Redesigning a Minibinder Against a Bacterial Immunity Protein

The target is the contact-dependent growth inhibition system immunity protein from Nocardiopsis dassonvillei, possibly one domain of it.

Target sequence: MNRYKYRYDMIEHLFTAYLHQDWTIDGDSLEEVFQNVEPLQLLAPKIHGQIGQLLEENPTNEELEELFWGQWQTGYEPDDPEGEDWVGTLKRIMDICEGYMDKKSSREGE

Starting binder, 74 residues: SEEEREELGKIIIERMEKVMKYLKGLPQDSSIIRTIAKANFVKKQVEQGEFDPTIALILKDTLDFVEKVKKQNN

The predicted pose of the binder on its target:
Amino acid sequence: MNRYKYRYDMIEHLFTAYLHQDWTIDGDSLEEVFQNVEPLQLLAPKIHGQIGQLLEENPTNEELEELFWGQWQTGYEPDDPEGEDWVGTLKRIMDICEGYMDKKSSREGE
Amino acid sequence: SEEEREELGKIIIERMEKVMKYLKGLPQDSSIIRTIAKANFVKKQVEQGEFDPTIALILKDTLDFVEKVKKQNN
């Protein structure tokens, strides 16, 4: 049984609802999907935190492949031809989320 | 009140379970799979006591899709 399935609801939602087999209907890249899907922008702090927690467990690429392709059946594939693996993809998503976290904080600070 | 929120939560959870059961009985294309995932997410958030405007938006999206599908299958 995959121990990550029930601890990472925000990651699951991202990959099963918005990165499923036809995910490019929302954008041509991860960046565009976040730009075009308001709920992801609003969930960005929670997505960021859960990805950080997942990566701290030092999962292997095989464990992540089983989670994303085996359990959650995402249509997203890590960006190849440069050999990006799932850890690299998750770090890139964290970077994207940080962009939405900083904007919201700056505005509320007024 | 807290009692009203608990009752609303139960209603939403039961509704999402019925939505998922209905959609799982249909041919599984991308929009069906996507909507099952949204319903499951809403259910999990409400079970954890979370219901904010973002969750409400996703709930509305889910219910709107189900209504559209039911009309198309009549």
């Amino acid at each position: 049984m995959n121990r990550y399935k029930y601890r990472y609801d925000m990651i699951e939602h991202l990959f099963t609802a918005y990165l499923h087999q036809d995910w490019t209907i929302d954008g041509d890249s991860l960046e565009e999907v976040f730009q075009n899907v308001e709920p992801l922008q609003l969930l960005a702090p929670k997505i960021h935190g859960q990805i950080g927690q997942l990566l701290e467990e030092n999962p292997t690429n095989e464990e992540l492949e089983e989670l994303f392709w085996g359990q959650w059946q995402t249509g997203y594939e890590p960006d190849d031809p440069e050999g990006e693996d799932w850890v690299g993809t998750l770090k890139r998503i964290m970077d994207i989320c940080e962009g939405y976290m900083d904007k919201k904080s700056s505005r509320e600070g007024e | 009140s807290e009692e009203e929120r608990e009752e609303l939560g139960k209603i939403i959870i039961e509704r999402m379970e019925k939505v998922m059961k209905y959609l799982k009985g249909l041919p599984q294309d991308s929009s069906i799979i996507r909507t099952i995932a949204k319903a499951n997410f809403v259910k999990k958030q409400v079970e954890q006591g979370e219901f904010d405007p973002t969750i409400a938006l996703i709930l509305k999206d889910t219910l709107d899709f189900v209504e559209k599908v039911k009309k198309q299958n009549n």

The structures and the changes in binding described here were all computed; none was measured.

1. The first design combined R34S, K38E and Q48M, all on the binder's helix 2. R34 hydrogen-bonded to the target's A17 backbone and formed a salt bridge with D26, K38 packed against Y18, and Q48 hydrogen-bonded to D9. With all three substitutions, this binder was predicted to grip the target worse, so the starting design remained the running best. The model did not settle on a reliable bound arrangement, so no new contacts can be read. One likely factor is that methionine cannot replace glutamine's hydrogen bond to D9.

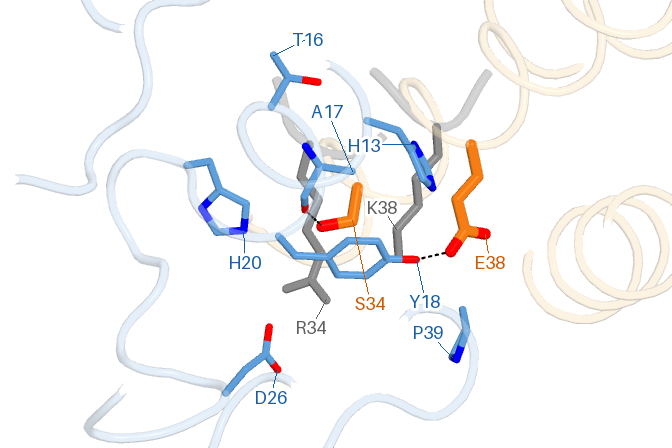
Close-up of R34S and K38E near target residues A17, Y18 and D26, with the old side chains gray, the new ones orange and the target's residues blue. The close-ups each come from a single predicted structure, whose polar contacts are dashed; the discussion ignores those that don't recur across predictions.

2. The next design carried K38R, F41M, K44R and Q45N, again on helix 2. K38 lay against the target's Y18, F41 sat among M10, H13 and L43, K44 formed salt bridges with D9 and E12, and Q45 made only light contact with D9 and M10. For this combination, the model expected binding to fall, and none of it was kept. The placement of the new side chains was too uncertain to interpret. K38R and K44R preserved positive charge, so the loss of F41's aromatic ring may have mattered more.

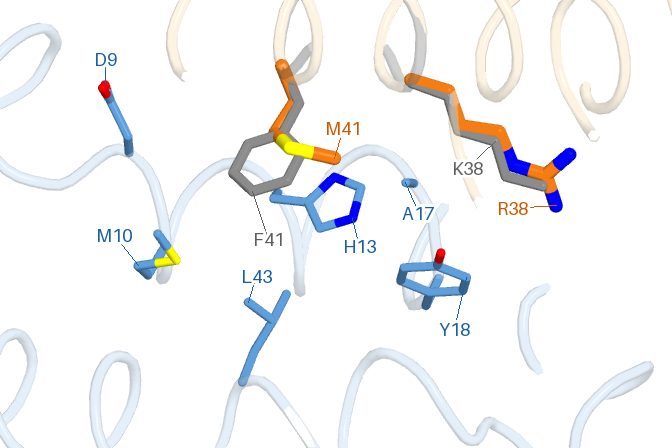
Close-up of F41M and K38R, laid onto the earlier design's pose, near target residues M10, H13, Y18 and L43.

3. This design made R15E and K24S on helix 1, where neither residue steadily touched the target, and T54V on helix 3, where T54 packed against P39, L42 and L43. Following these substitutions, the target was predicted to be bound better than by the starting design, and all three were carried forward. V54 kept the same three neighbors. Valine lacks threonine's hydroxyl, which may suit this largely greasy patch, though the helix 1 changes could also have contributed.

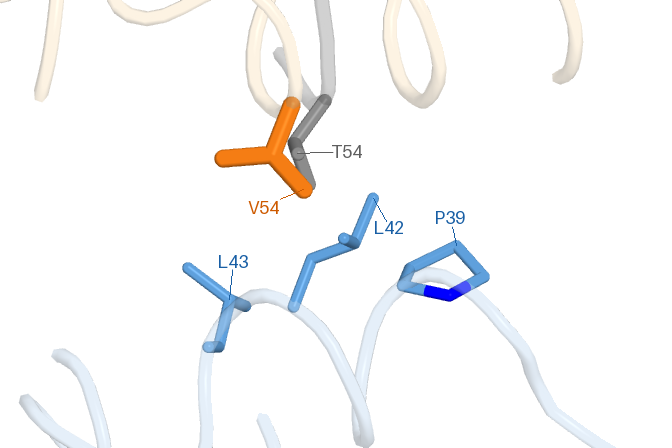
Close-up of T54V beside target residues P39, L42 and L43.

4. R34Q and F41V came next. In the running best, R34 packed against the target's A17 and I25 and paired with D26, while F41 filled the space by M10, H13 and L43. The variant was predicted to bind the target far less avidly than the running best, which stood unchanged. No trustworthy set of new contacts emerged. Valine is smaller than phenylalanine and has no ring, so it probably filled the space at position 41 less well.

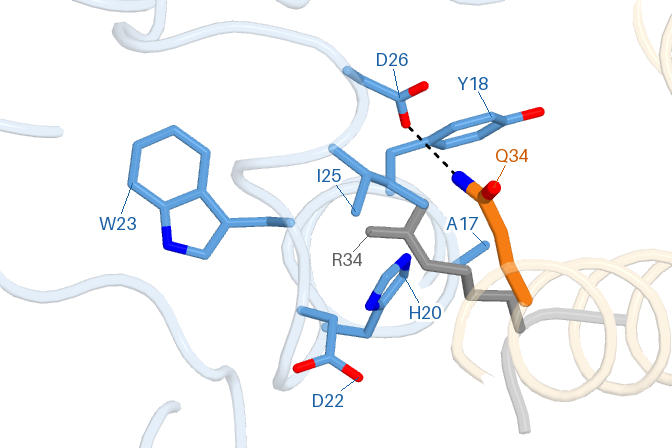
Close-up of R34Q near target residues A17, I25 and D26.

5. Four substitutions followed: R34M, F41D and Q48L on helix 2, and L57I on helix 3. R34 and F41 had the contacts just described, Q48 hydrogen-bonded to the target's D9, and L57 packed against P39. With these in place, the binder's hold on the target was predicted to loosen greatly, and the design was set aside. Its bound arrangement was unclear. F41D would put a negative charge near the greasy side chains of M10 and L43, a plausible source of trouble.

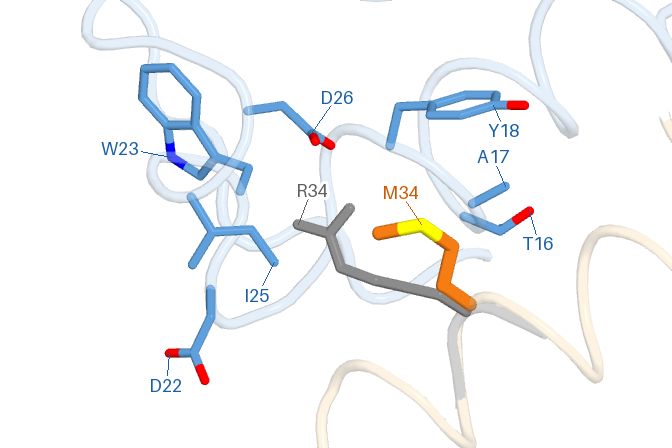
Close-up of R34M, laid onto the earlier design's pose, near target residues A17, I25 and D26.

6. The next pair was R34Y and A37V, about one turn apart on helix 2. R34 touched the target's A17 and I25 and paired with D26; A37 nestled against T16 and A17. Together, the two changes were predicted to render the binder less sticky toward the target, and neither was kept. The model gave no dependable view of the new contacts. Valine is bulkier than alanine and may have crowded the close approach to T16 and A17.

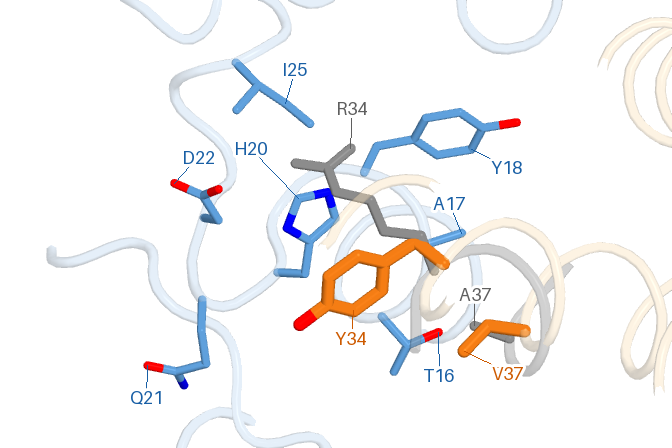
Close-up of R34Y and A37V near target residues T16, A17 and I25.

7. This design joined I33M, F41A and E50A. I33 packed against the target's H20, F41 against M10, H13 and L43, and E50, in the loop after helix 2, came only lightly near K46. With these substitutions, the binder was predicted to grip the target much worse, so the running best stayed put. The replacements' contacts could not be resolved. Alanine is far smaller than phenylalanine, which would leave much of the space at position 41 empty.

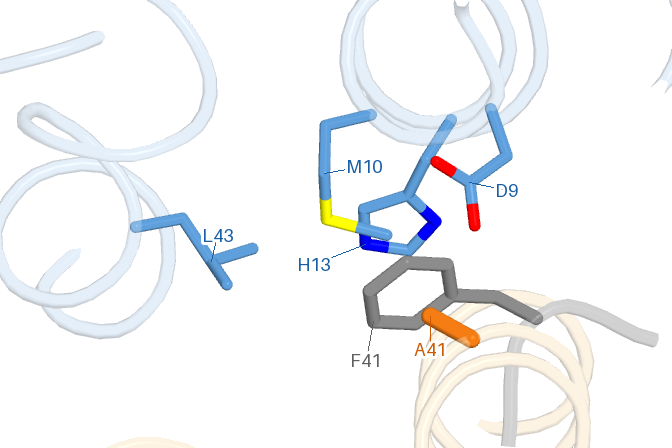
Close-up of F41A near target residues M10, H13 and L43.

8. F41E was combined with E50Q and D52E in the loop and V54Y on helix 3. F41 and V54 both packed against L43, F41 also meeting M10 and H13, and V54 meeting P39 and L42. E50 and D52 only grazed K46. For this set, the model expected binding to fall sharply, and it was dropped. Where the new side chains would rest remained unsure. A charged glutamate is a poor match for the greasy residues around position 41, though V54Y's extra bulk may have hurt too.

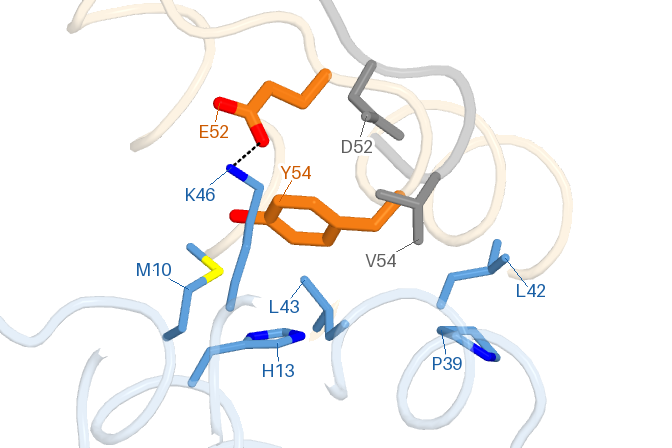
Close-up of V54Y and D52E near target residues P39, L42, L43 and K46.

9. I32V, V46A, L57M and F65Y were tried together. Only L57 steadily touched the target, packing against P39. Following these changes, the target was predicted to be bound better than by the running best, and all four were carried forward. M57 reached E38 and L42 as well as P39, which methionine's long, flexible side chain may have helped. Elsewhere, K44 gained a hydrogen bond to K5's backbone, E47 one to Y6, and Q48 packed against Y6. The individual contributions remain unseparated.

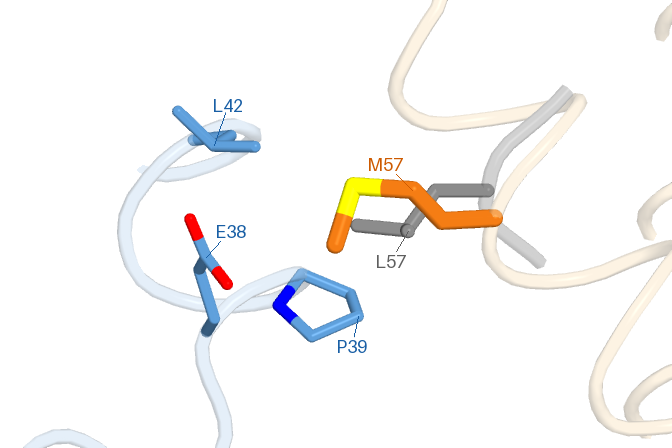
Close-up of L57M near target residues E38, P39 and L42.

10. Next came E47W on helix 2 and V54I on helix 3. E47 formed a salt bridge with the target's K5 and both hydrogen-bonded to and packed against Y6; V54 lay on P39, L42 and L43. The variant was predicted to bind far less avidly than the running best, so neither change was retained. W47 still packed against Y6 but lost the polar contacts, while I54 no longer touched P39. Tryptophan has no negative charge to pair with K5, a likely part of the loss.

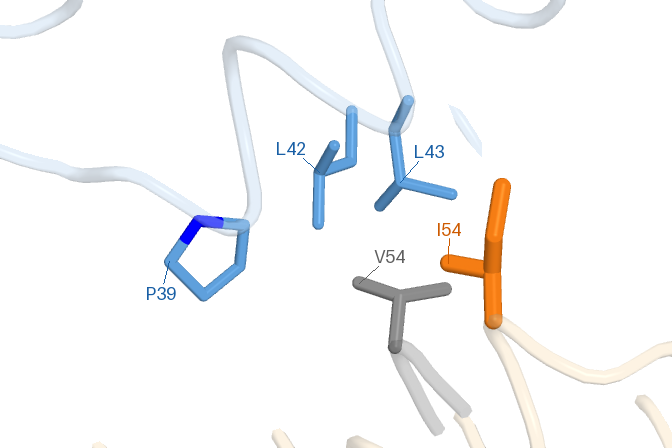
Close-up of V54I near target residues P39, L42 and L43.

11. I33T, A37F and F41Y all fell on helix 2. I33 rested on the target's H20, A37 on T16 and A17, and F41 on M10, H13 and L43. With the three present, the binder's hold was predicted to loosen greatly, and the running best was unchanged. No new contact could be assigned with confidence. Phenylalanine is probably too large for alanine's snug place, while F41Y kept the ring but added a polar hydroxyl.

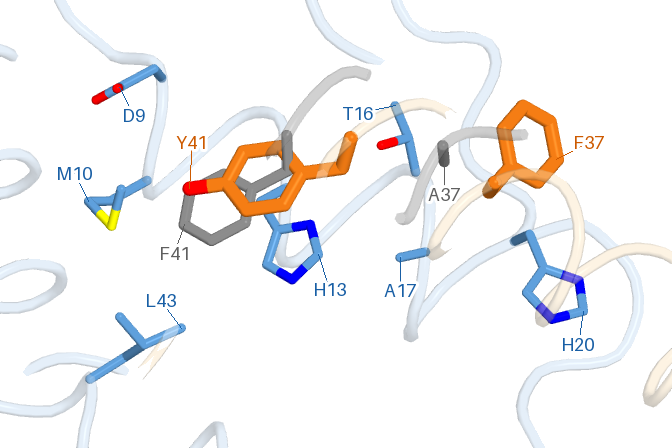
Close-up of A37F and F41Y near target residues M10, H13, T16, A17 and L43.

12. S31P, near the start of helix 2, was paired with D61Q on helix 3. Neither original residue had a steady contact with the target. This pair was predicted to render the binder stickier toward the target, and both changes were carried forward. Q61 came only lightly near Y18 and P39, P31 touched nothing, and R34 now paired with D22. These modest differences do not clearly explain the gain.

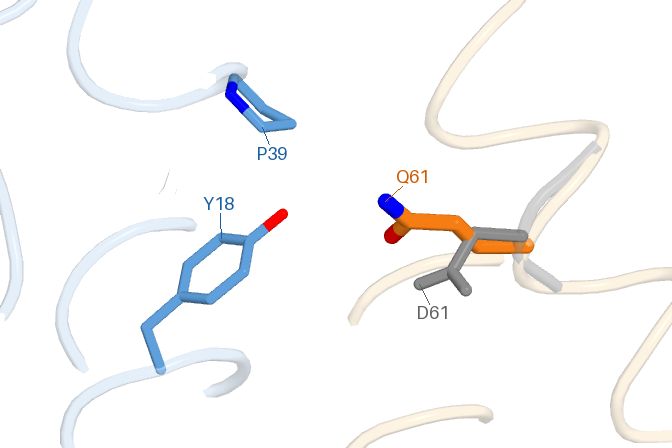
Close-up of D61Q near target residues Y18 and P39.

13. The next design made R34K, F41I, Q45F and E50Y. R34 packed against the target's A17 and H20 and paired with D22; F41 met M10, H13 and L43; Q45 hydrogen-bonded to D9; and E50 formed a salt bridge with K46. With these four, the binder was predicted to grip the target much worse, and they were abandoned. The resulting interface was not defined well enough to read. R34K kept its charge, but F41I lost the ring and Q45F the means to hydrogen-bond to D9 through its side chain.

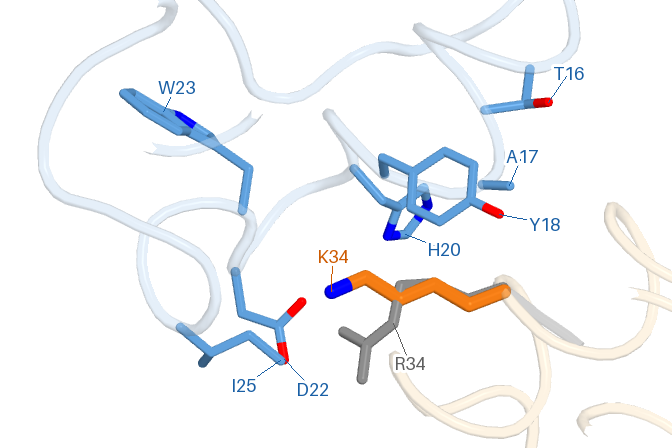
Close-up of R34K, laid onto the earlier design's pose, near target residues A17, H20 and D22.

14. S30L and R34V on helix 2 were joined by P53A at the start of helix 3. S30 hydrogen-bonded to and packed against the target's D22, R34 touched A17 and H20 and paired with D22, and P53 had no steady contact. For this trio, the model expected binding to rise, and all three were carried forward. L30 packed against H20 and D22, V34 against H20 alone, and I33 lost its contact with H20. Since polar contacts disappeared, the listed contacts do not account for the improvement.

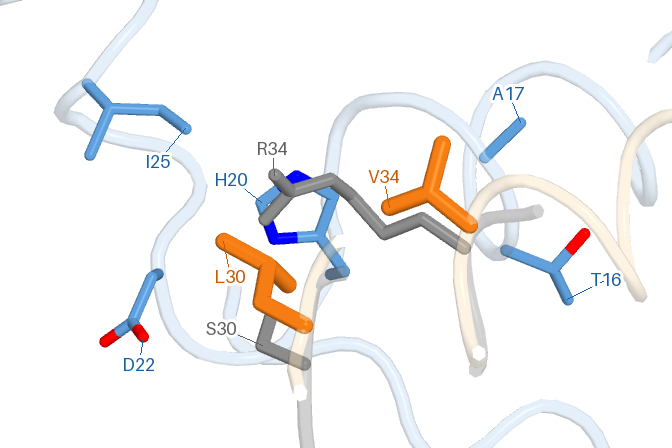
Close-up of R34V and S30L near target residues A17, H20 and D22.

15. L30S and V34R restored earlier residues, alongside the new Q48I and M57I. L30 packed against the target's H20 and D22, V34 against H20, and Q48 against Y6 while hydrogen-bonding to D9; M57 made light contact with E38 and L42. Following these substitutions, the target was predicted to be bound worse than by the running best, which stood. S30 and R34 regained polar contacts with D22, R34 also pairing with D26, but I48 touched nothing steadily. Isoleucine cannot supply glutamine's side-chain hydrogen bond to D9, a possible reason.

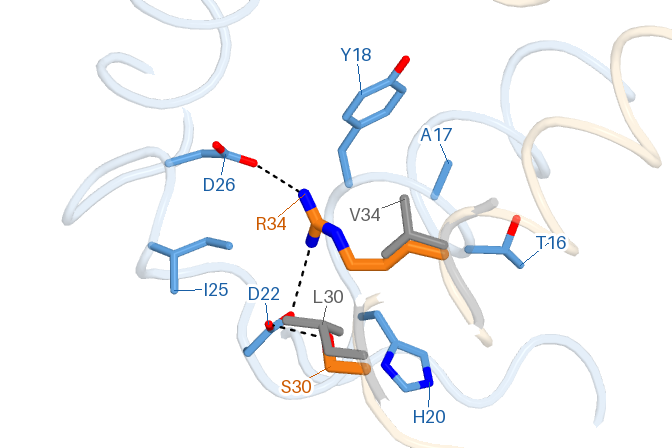
Close-up of V34R and L30S near target residues A17, H20, D22 and D26.

16. V34R returned with Q48L. V34 packed against the target's H20, while Q48 packed against Y6 and hydrogen-bonded to D9. The variant was predicted to bind far less avidly than the running best, so both changes were rejected. R34 hydrogen-bonded to A17's backbone and paired with D26, yet that did not rescue the design. L48 still packed against Y6 but lost the bond to D9, consistent with a need for a polar side chain there.

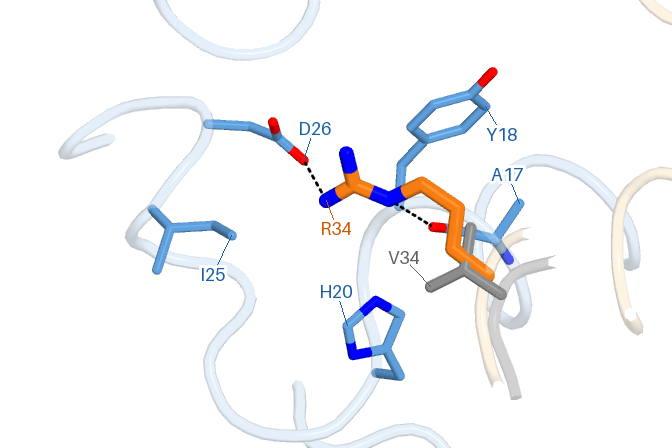
Close-up of V34R near target residues A17, H20 and D26.

17. This design paired E14K, on helix 1 and away from the target, with L30S on helix 2. L30 packed against the target's H20 and D22. With both present, the binder's hold on the target was predicted to tighten, and both were carried forward. S30 again hydrogen-bonded to and packed against D22, whereas K14 made no steady contact. Serine's small, polar side chain may suit D22 better than leucine's, although E14K could have helped.

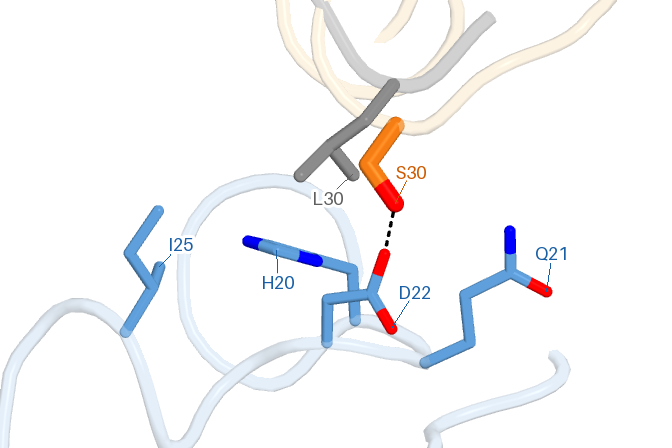
Close-up of L30S near target residues H20 and D22.

18. K38Y and F41V, both on helix 2, were tested together. K38 packed against the target's Y18 and F41 against M10 and H13. The pair was predicted to render the binder much less sticky toward the target, and the running best was kept. The new contacts stayed unresolved. Valine again offered less bulk and no aromatic ring at position 41, though K38Y may have contributed.

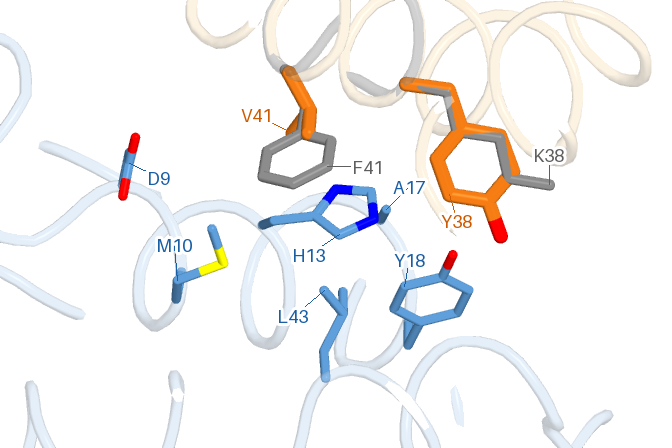
Close-up of F41V and K38Y, laid onto the earlier design's pose, near target residues M10, H13 and Y18.

19. S30L and E47T were then combined on helix 2. S30 hydrogen-bonded to and packed against the target's D22; E47 formed a salt bridge with K5 and also hydrogen-bonded to and packed against Y6. With these substitutions, the binder was predicted to grip the target much worse, and neither was kept. The model could not place the new side chains reliably. Threonine carries no charge to pair with K5, which may explain part of the drop.

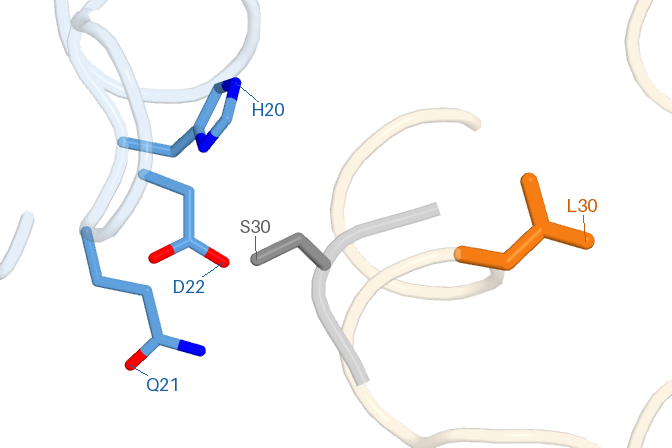
Close-up of S30L, laid onto the earlier design's pose, near target residues H20, Q21 and D22.

The design from paragraph 17 was therefore the overall best, with predicted binding far better than the starting design's.

Final binder: SEEEREELGKIIIKEMEKVMKYLSGLPQDSPVIVTIAKANFVKKQAEQGEFDAVIAMILKQTLDYVEKVKKQNN

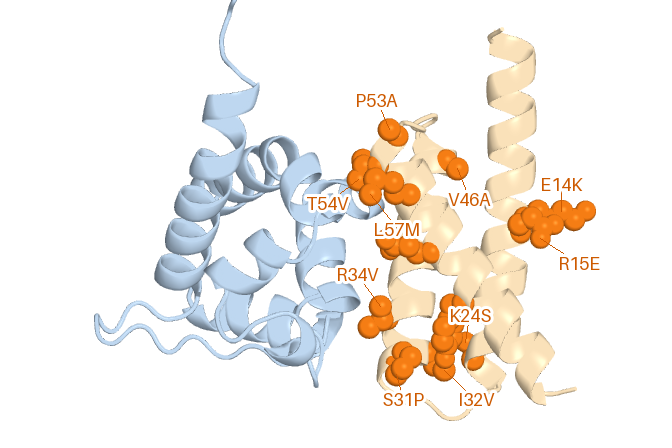
The whole final complex, with the target pale blue, the binder pale orange and the side chains that differ from the start shown as orange spheres.

What this target wants, according to the predictions, is a helix 2 that mixes one large aromatic residue with well-placed polar ones. Position 41 favored phenylalanine against the target's M10 and H13: every replacement coincided with a loss, though always alongside other changes. Position 37 favored small alanine beside T16 and A17. Glutamine at 48 and glutamate at 47 seemed valuable for reaching D9 and for engaging K5 and Y6, respectively. Lysines at 38 and 44 and glutamine at 45 also looked worth keeping, but were never tested alone.

At position 30, serine was favored in the final setting, although leucine had appeared in an improved design. Valine at 34 is a tentative choice, since it arrived with other changes and arginine had also served well. On helix 3, the predictions favored compact, greasy valine at 54 and flexible methionine at 57, facing P39 and its neighbors. The main things to avoid are charge or lost bulk at 41, added bulk at 37, and greasy replacements at 48.